The target was the Activator of Hsp90 ATPase homologue 1/2-like C-terminal domain-containing protein from Alphaproteobacteria.

Target sequence: MSFDPATDLELTRRFAAAPATVWRCLTEPALIERWFAPRPVVTRDVSLDLRPGGSFRSVMDVPGHGEMPGHGCVLEVDPGRRLVWTDLMRGGWHPNAGSFGFTAVLTLEPEGEGTLYRAQALHRSQEQRAGHEKMGFHEGWGAAADQLGELAASL

Starting minibinder: QKNKEEEAAELFKKFYREFEEYKKSIGDSEFSFDDFIDFMESFKKDNKINSALAYIYAWVLPQIWGQR

This is the structural model for those sequences.
Amino acid sequence: MSFDPATDLELTRRFAAAPATVWRCLTEPALIERWFAPRPVVTRDVSLDLRPGGSFRSVMDVPGHGEMPGHGCVLEVDPGRRLVWTDLMRGGWHPNAGSFGFTAVLTLEPEGEGTLYRAQALHRSQEQRAGHEKMGFHEGWGAAADQLGELAASL
Amino acid sequence: QKNKEEEAAELFKKFYREFEEYKKSIGDSEFSFDDFIDFMESFKKDNKINSALAYIYAWVLPQIWGQR
């Protein structure tokens, strides 16, 4: 457990879907495209090399702006339980320039027939945490999590 | 619901236009994280962004800062 409340943000959700179903949504590119960003932002061209050091690529199509490519790196994979990735690196452990700079820790715990989903954003400083919260972490990551839960329930 | 998404898209357009103008007015070498936060807070206040639209801005804003 690496969560530090001084530098990090988190949210939880209780999903009706089983952990294996939620895991598919976290790791299958076609499914990731359906929940990853709050509507009307469109996520497409997702690719995920699901292993430590693997690339996580996406394109967000943002109304009024255009395409925003994302290039991250997978740090940890515990199938059906935990996925860790960062925007500080691209695939092959190479540093990224021009990223916001956070590590995402996504965990799934069985809860009855369903799943307790936890998403954590780890930051370099208390200042970055405060800025990310002012940007609306709870609203944005929350909306994505709600979309994830809806998708998982539909499968 | 569709009106919320359409309204958000128009606000994204406005945000990007005004953000680019703001960056130019300050200068790249002087533009800071605090400047971005100030712009974002002012934009949300001036446009009376409410809960119906807040979640969309919250997801995209870190990406905008990162790709500035």
């Amino acid at each position: 457990m690496s969560f530090d409340p001084a530098t990090d943000l988190e949210l939880t959700r209780r999903f009706a879907a089983a952990p294996a179903t939620v895991w598919r949504c976290l790791t299958e590119p076609a499914l990731i495209e359906r929940w990853f960003a709050p509507r009307p932002v469109v996520t497409r061209d997702v690719s995920l090399d699901l292993r430590p050091g693997g690339s996580f690529r996406s394109v967000m199509d943002v109304p009024g702006h255009g395409e925003m490519p994302g290039h991250g790196c997978v740090l940890e994979v515990d199938p059906g339980r935990r996925l860790v990735w960062t925007d500080l690196m691209r695939g092959g452990w190479h540093p990224n320039a021009g990223s916001f700079g956070f590590t995402a820790v996504l965990t799934l715990e069985p809860e009855g027939e369903g799943t307790l989903y936890r998403a954590q954003a780890l930051h370099r400083s208390q200042e970055q945490r405060a800025g990310h919260e002012k940007m609306g972490f709870h609203e944005g990551w929350g909306a994505a999590a709600d979309q994830l839960g809806e998708l998982a329930a539909s499968l | 619901q569709k009106n919320k998404e359409e309204e958000a898209a128009e606000l994204f357009k406005k945000f990007y236009r005004e953000f680019e103008e703001y960056k130019k007015s300050i200068g790249d070498s002087e533009f800071s994280f605090d400047d971005f936060i100030d712009f974002m807070e002012s934009f949300k206040k001036d446009n009376k962004i409410n809960s119906a639209l807040a979640y969309i801005y919250a997801w995209v804003l870190p990406q905008i800062w990162g790709q500035r």

All structures and effects of sequence changes were inferred from computer predictions rather than measured.

## Mutant 1: F12Q+G66F

In the binder's first helix, F12 rested against target V41, V62 and P63, while G66 in its third helix grazed target G98, S99 and F100. In summary, F12Q+G66F was a predicted setback, so the starting sequence remained the working design. The mutant could not be placed reliably on the target. Glutamine may have been too polar for the nonpolar patch, or phenylalanine too bulky to replace glycine.

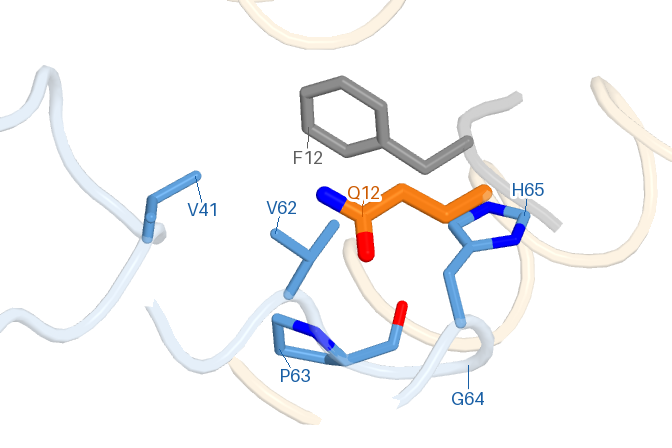
F12Q near target V41, V62 and P63, with the old side chain gray, the new one orange and target residues blue. In every panel, a dashed line is a polar contact in that particular model; only those that persist from model to model count as bonds in the text.

## Mutant 2: F12V+L61R

This pair shrank F12 and put a charge in place of third-helix L61, which lay against target M135. The mutant looked like a step backward in the prediction and was dropped. No dependable binding mode emerged. Arginine plausibly suited the methionine poorly, though valine's shorter reach could also have mattered.

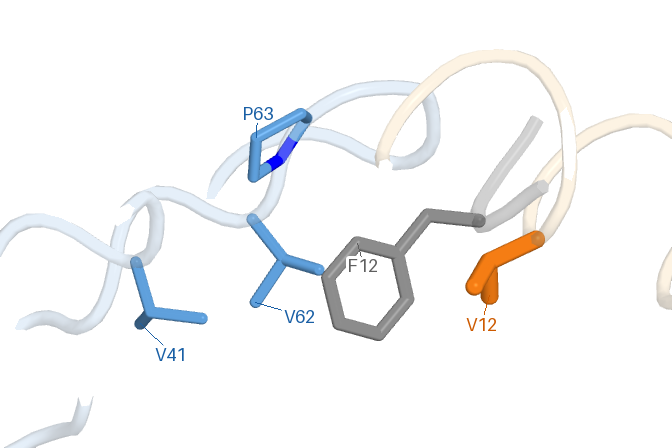
F12V, laid onto the earlier design's pose, with target V41, V62 and P63.

## Mutant 3: F12I+Q67A

Here F12 became isoleucine, and alanine replaced Q67, which touched target M68 and hydrogen-bonded to the backbone of target P69. The binder bearing F12I+Q67A was predicted to stick about as well as the working design, which was retained. I12 met target P40 and P63, and the first helix gained other contacts, while A67 lost the hydrogen bond. Either that bond was dispensable or the new packing offset its loss.

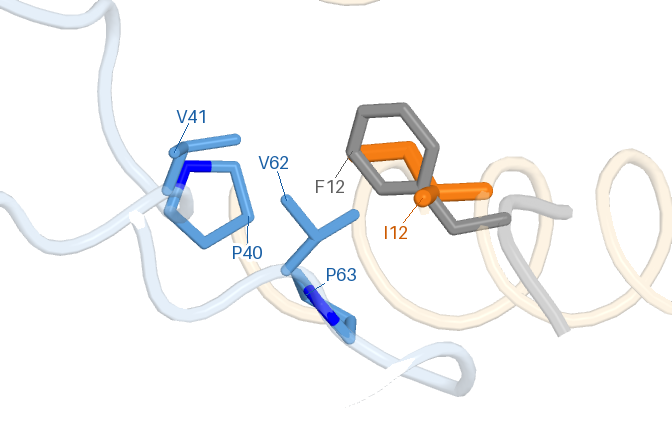
F12I with target P40, V41, V62 and P63.

## Mutant 4: Y16K+Q63R

First-helix Y16 leaned on target V62 and H65, and third-helix Q63 on target M60 and M68. Predicted binding by the Y16K+Q63R variant far surpassed that of the working design, and both substitutions were carried forward. K16 lay along target H65 and hydrogen-bonded to its backbone. R63 kept both methionine contacts and bonded to the backbone of target M68. Long side chains can pack with their stems while donating hydrogen bonds from their tips, which may explain the gain, though neither substitution was tested alone.

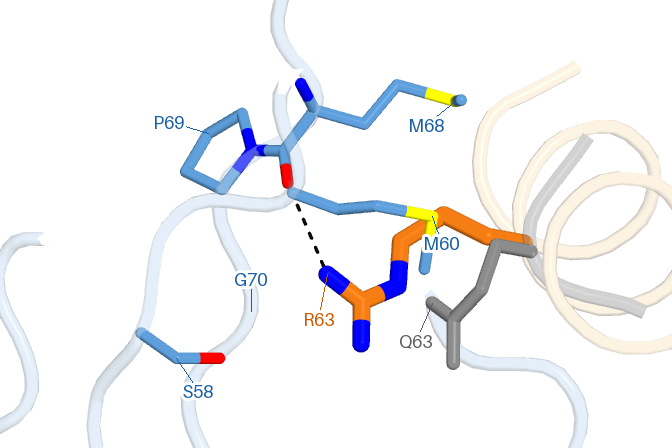
Q63R with target M60, M68 and P69.

## Mutant 5: K13D+A58E

Acids replaced first-helix K13, which skimmed target G64, and third-helix A58, which sat against target G136. The predicted verdict on K13D+A58E was a large setback. No convincing complex formed. Alanine can fit closely against a glycine, so a longer, charged glutamate probably lacked room, although K13D may have contributed.

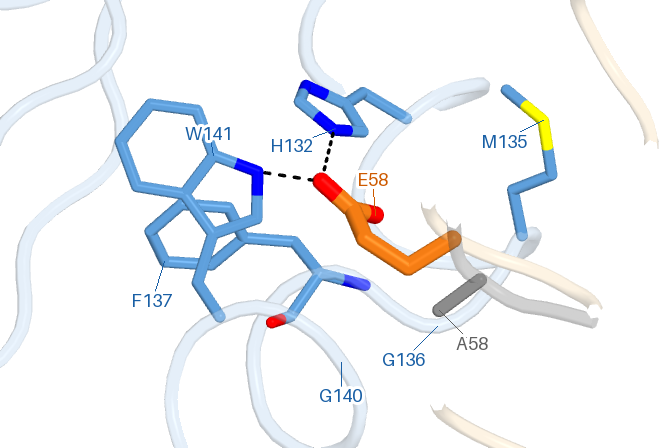
A58E with target M135, G136 and F137.

## Mutant 6: K16T+K44D

Both binder lysines donated hydrogen bonds to the target backbone, K16 at H65 and second-helix K44 at K134. Frankly, the modelled K16T+K44D mutant looked like a long step backward. Its position on the target was uncertain. Threonine is short and aspartate normally cannot donate a hydrogen bond, so both links may have been lost.

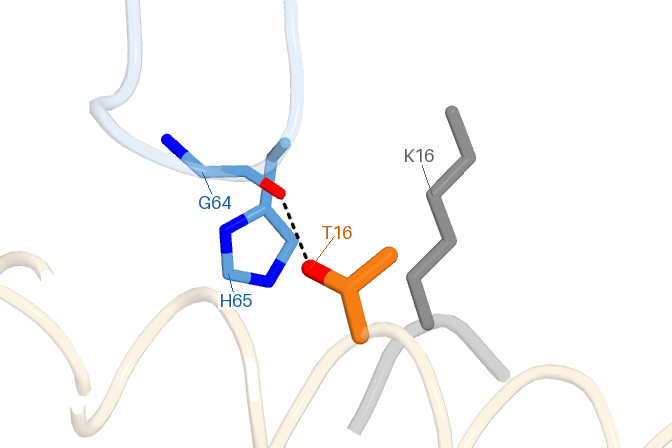
K16T with target G64 and H65.

## Mutant 7: K13R+F33W+R63K

These conservative substitutions altered K13 near target G64, R63 on target M60 and M68, and second-helix F33, which contacted target F100, Q128, G131 and M135. The resulting binder was expected to hold on about as well as the working design and was not adopted. R13 stayed peripheral, W33 retained target F100 and M135, and K63 lost the backbone bond. New packing by binder A8, I56 and Y57 may have compensated.

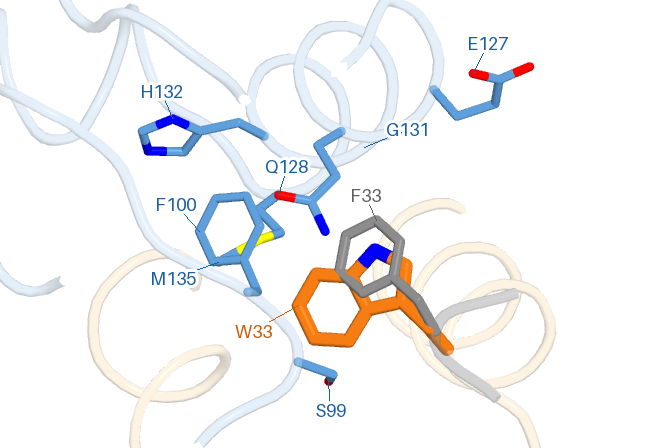
F33W with target F100, Q128, G131 and M135.

## Mutant 8: K16H+R63I+Q67M

Binder K16, R63 and Q67 hydrogen-bonded to the target backbone at H65, M68 and P69, respectively. Computed binding by the triple variant trailed far behind that of the working design. The binder sat differently, with I63 against target H65, while H16 and M67 only brushed target H65 and S99. Losing these backbone bonds together probably removed what had held this end in register.

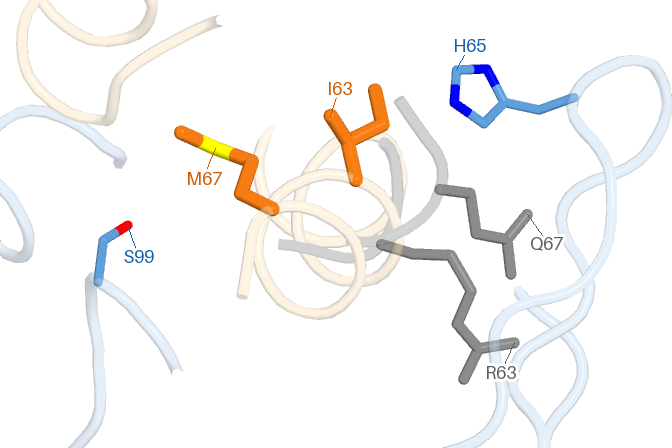
R63I+Q67M with target H65 and S99, the old binder laid onto the new pose.

## Mutant 9: K16Q+E41D

Glutamine replaced K16, the partner of target H65, and aspartate replaced second-helix E41, which hardly reached target K134. Overall, K16Q+E41D was a predicted setback. Q16 still touched target H65 but made no backbone bond, while D41 formed a salt bridge with target K134. The new charge pair apparently did not make up for the missing lysine.

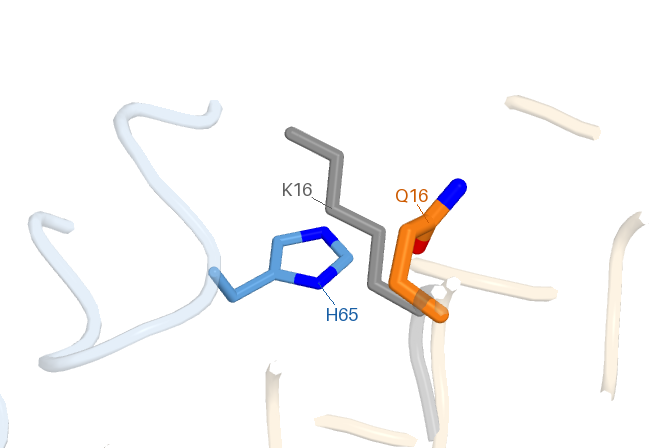
K16Q with target H65.

## Mutant 10: A8F+F12E

In the first helix, A8 lay at the fringe of target P40 and P63, and F12 now rested on target V62 and H65. The A8F+F12E mutant looked like a major step backward in the prediction. No reliable arrangement was found. Glutamate likely paid a price for shedding water beside a nonpolar surface, and F8 may have added crowding.

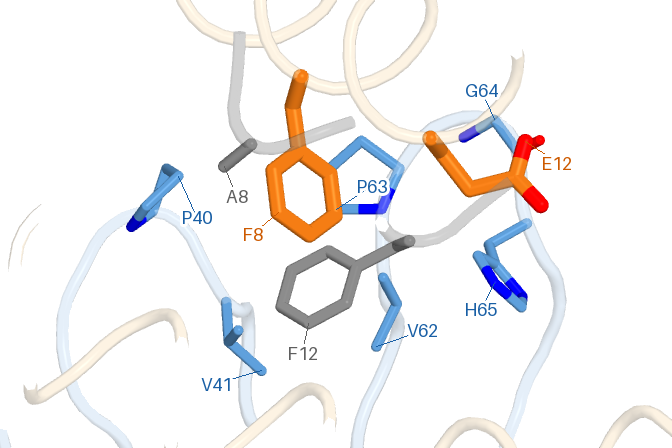
A8F+F12E with target P40, V62, P63 and H65.

## Mutant 11: E41A+Y57Q

Binder E41 and third-helix Y57 made only glancing contact with target K134 and M135, respectively. The binder bearing E41A+Y57Q was predicted to stick far worse than the working design. It had no well-defined placement, which such light contacts did not explain. One possibility was that the tyrosine supported the binder's own fold.

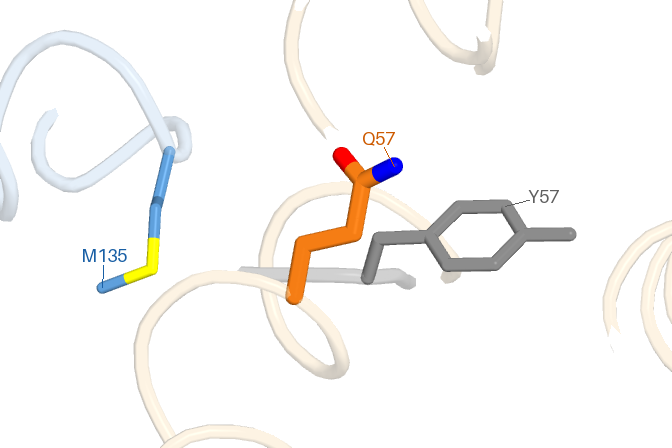
Y57Q with target M135.

## Mutant 12: E41R+A54G+R63I

E41 was near target K134, third-helix A54 had no consistent target partner, and R63 bonded to the backbone of target M68. Modelled binding by this variant fell far short of the working design's. The complex was left unresolved. Isoleucine could not donate that bond, arginine may have repelled target K134, and glycine tends to loosen helices, but these effects could not be separated.

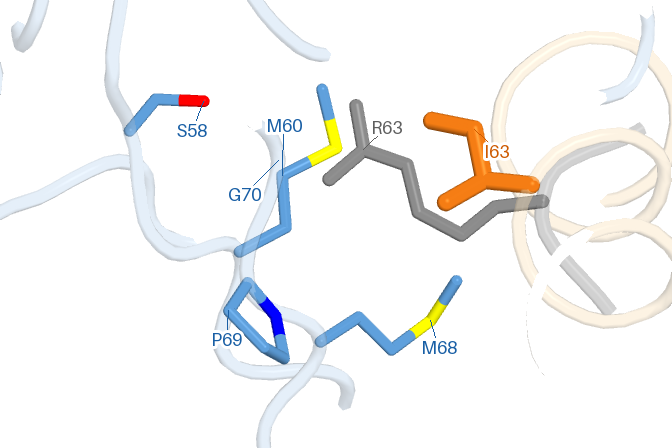
R63I with target M60, M68 and P69.

## Mutant 13: F33G+A54V+Y55K

Besides enlarging A54, this mutant removed two binder rings: F33, beside target F100 and M135, and third-helix Y55, against target P38, E139 and A143. In short, it was a severe predicted setback. No trustworthy pose remained, plausibly because aromatic packing had been stripped from two helices at once.

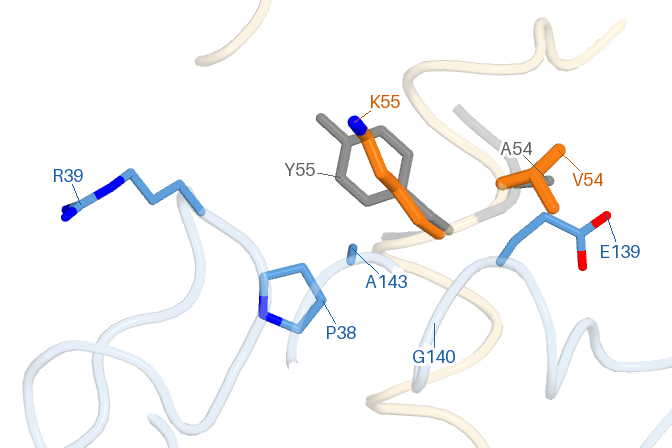
A54V+Y55K with target P38, E139 and A143.

## Mutant 14: W59L+P62L+G66D

Along the third helix, W59 contacted target F36, A37, P38 and W141, P62 met target F100 and M135, and G66 skirted the target's G98–F100 loop. The mutant looked like an improvement in the prediction and became the working design. L59 lay on target M135, L62 kept the proline's partners, and D66 settled against target G98 and S99, hydrogen-bonding to the serine's backbone and side chain. Those bonds, or a more regular helix without proline, may have outweighed the lost tryptophan contacts.

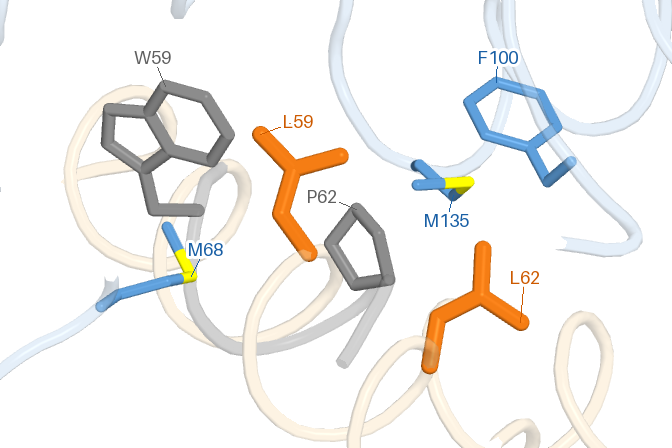
W59L+P62L with target M68, F100 and M135, the old binder laid onto the new pose.

## Mutant 15: A8Q+R63W

Binder A8 now touched target P63, while binder R63 lay on target M68 and bonded to the backbone of target P69. With A8Q+R63W, the binder was predicted to stick about as well as the working design, which stayed unchanged. Q8 made only faint contact, and W63 covered target M68 and P69. A broad ring seemingly could trade the hydrogen bond for packing.

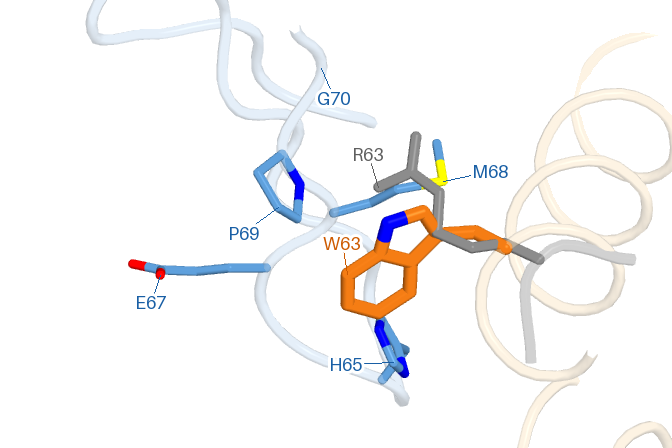
R63W with target M68 and P69.

## Mutant 16: A9S+E41S

Serines replaced first-helix A9, against target P63, and E41, by now resting on target K134. Predicted binding by the A9S+E41S variant resembled that of the working design, and neither substitution was kept. S9 preserved the proline contact, whereas S41 had no lasting partner, suggesting that the E41 contact mattered little.

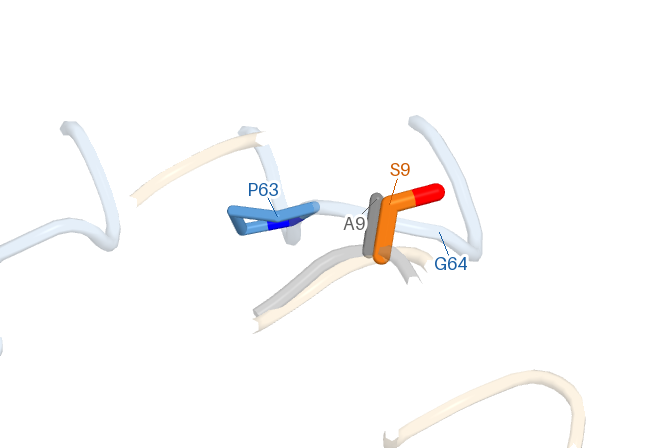
A9S with target P63 and G64.

## Mutant 17: D34T+S51P

Second-helix D34 sat close to another negative charge, target E127, and S51 touched target E139 from the start of the third helix. On balance, D34T+S51P was a predicted improvement, and both entered the working design. T34 hydrogen-bonded to target E127, and P51 kept the serine's contact. Turning repulsion into a hydrogen bond was a likely benefit, though proline may also have helped by steadying the start of the helix.

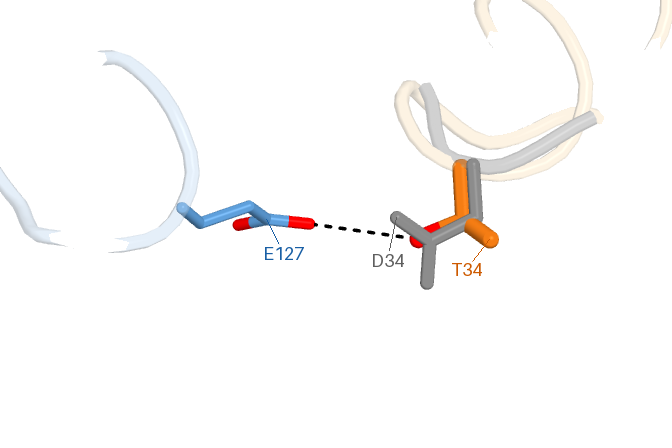
D34T with target E127.

## Mutant 18: K44A+A58S

Binder K44 still bonded to the backbone of target K134, and A58 now nestled against target M135. The modelled K44A+A58S mutant looked like a step backward and was discarded. S58 kept its contact, but A44 no longer reached the target. Binder T34 also lost its bond to target E127, and binder F33 and F36 lost some packing. K44 may therefore have tethered the second helix, although a polar serine beside methionine could share the blame.

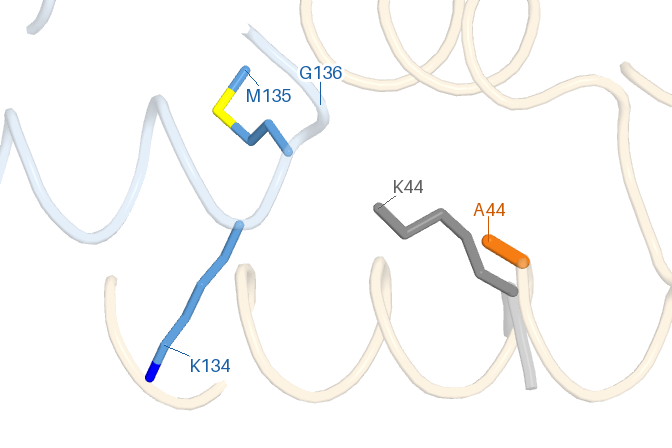
K44A with target K134, M135 and G136.

## The final design and what the predictions favored

The best design overall was mutant 17, which carried Y16K+D34T+S51P+W59L+P62L+Q63R+G66D and was predicted to bind far better than the start.

Final sequence: QKNKEEEAAELFKKFKREFEEYKKSIGDSEFSFTDFIDFMESFKKDNKINPALAYIYALVLLRIWDQR

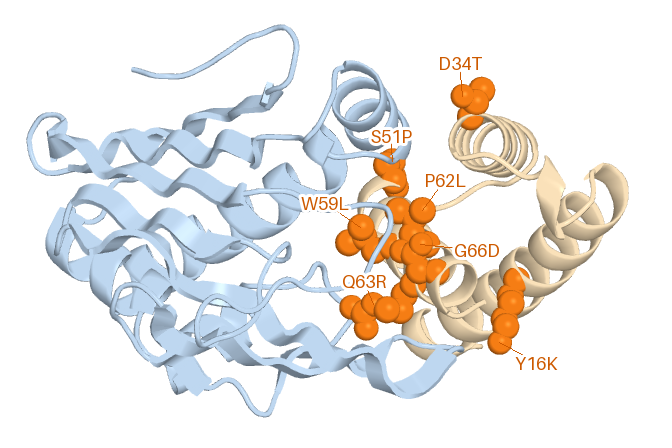
The whole final complex, with the target pale blue, the binder pale orange and side chains that differ from the start as orange spheres.

The predictions favored a nonpolar core around target F100 and M135, supplied by binder F33, F36, I37, A58, L59 and L62. Next to it, binder Y55 packed along the target and hydrogen-bonded to its H132 and W141. Binder F12, I56, Y57, V60 and I64 covered the target's V62–H65 stretch, with small residues at binder positions 8 and 9 against target P63. Isoleucine at binder position 12 and tryptophan at 33 were tolerated in the combinations tried.

Around that core, the predictions favored hydrogen bonds: a lysine at 44 for the backbone of target K134, a neutral threonine at 34 for target E127, and an aspartate at 66 for target S99. Binder position 63 accepted long or broad side chains, namely arginine, lysine or tryptophan, whereas both mutants with isoleucine there fared much worse. Every mutant that replaced K16 also lost ground, although that lysine was not among the final contacts. Proline was accommodated at the start of the third helix, while its removal from position 62 accompanied a gain.

The predictions disfavored mutants with polar residues at binder position 12, charges at 58 or 61, short side chains at 44, or no ring at 33, 55 or 57. Because every mutant combined substitutions, these preferences were inferred from groups of changes. Together they pointed to a binder with an unbroken nonpolar face, rimmed by side chains that reach the target's backbone and avoid like charges.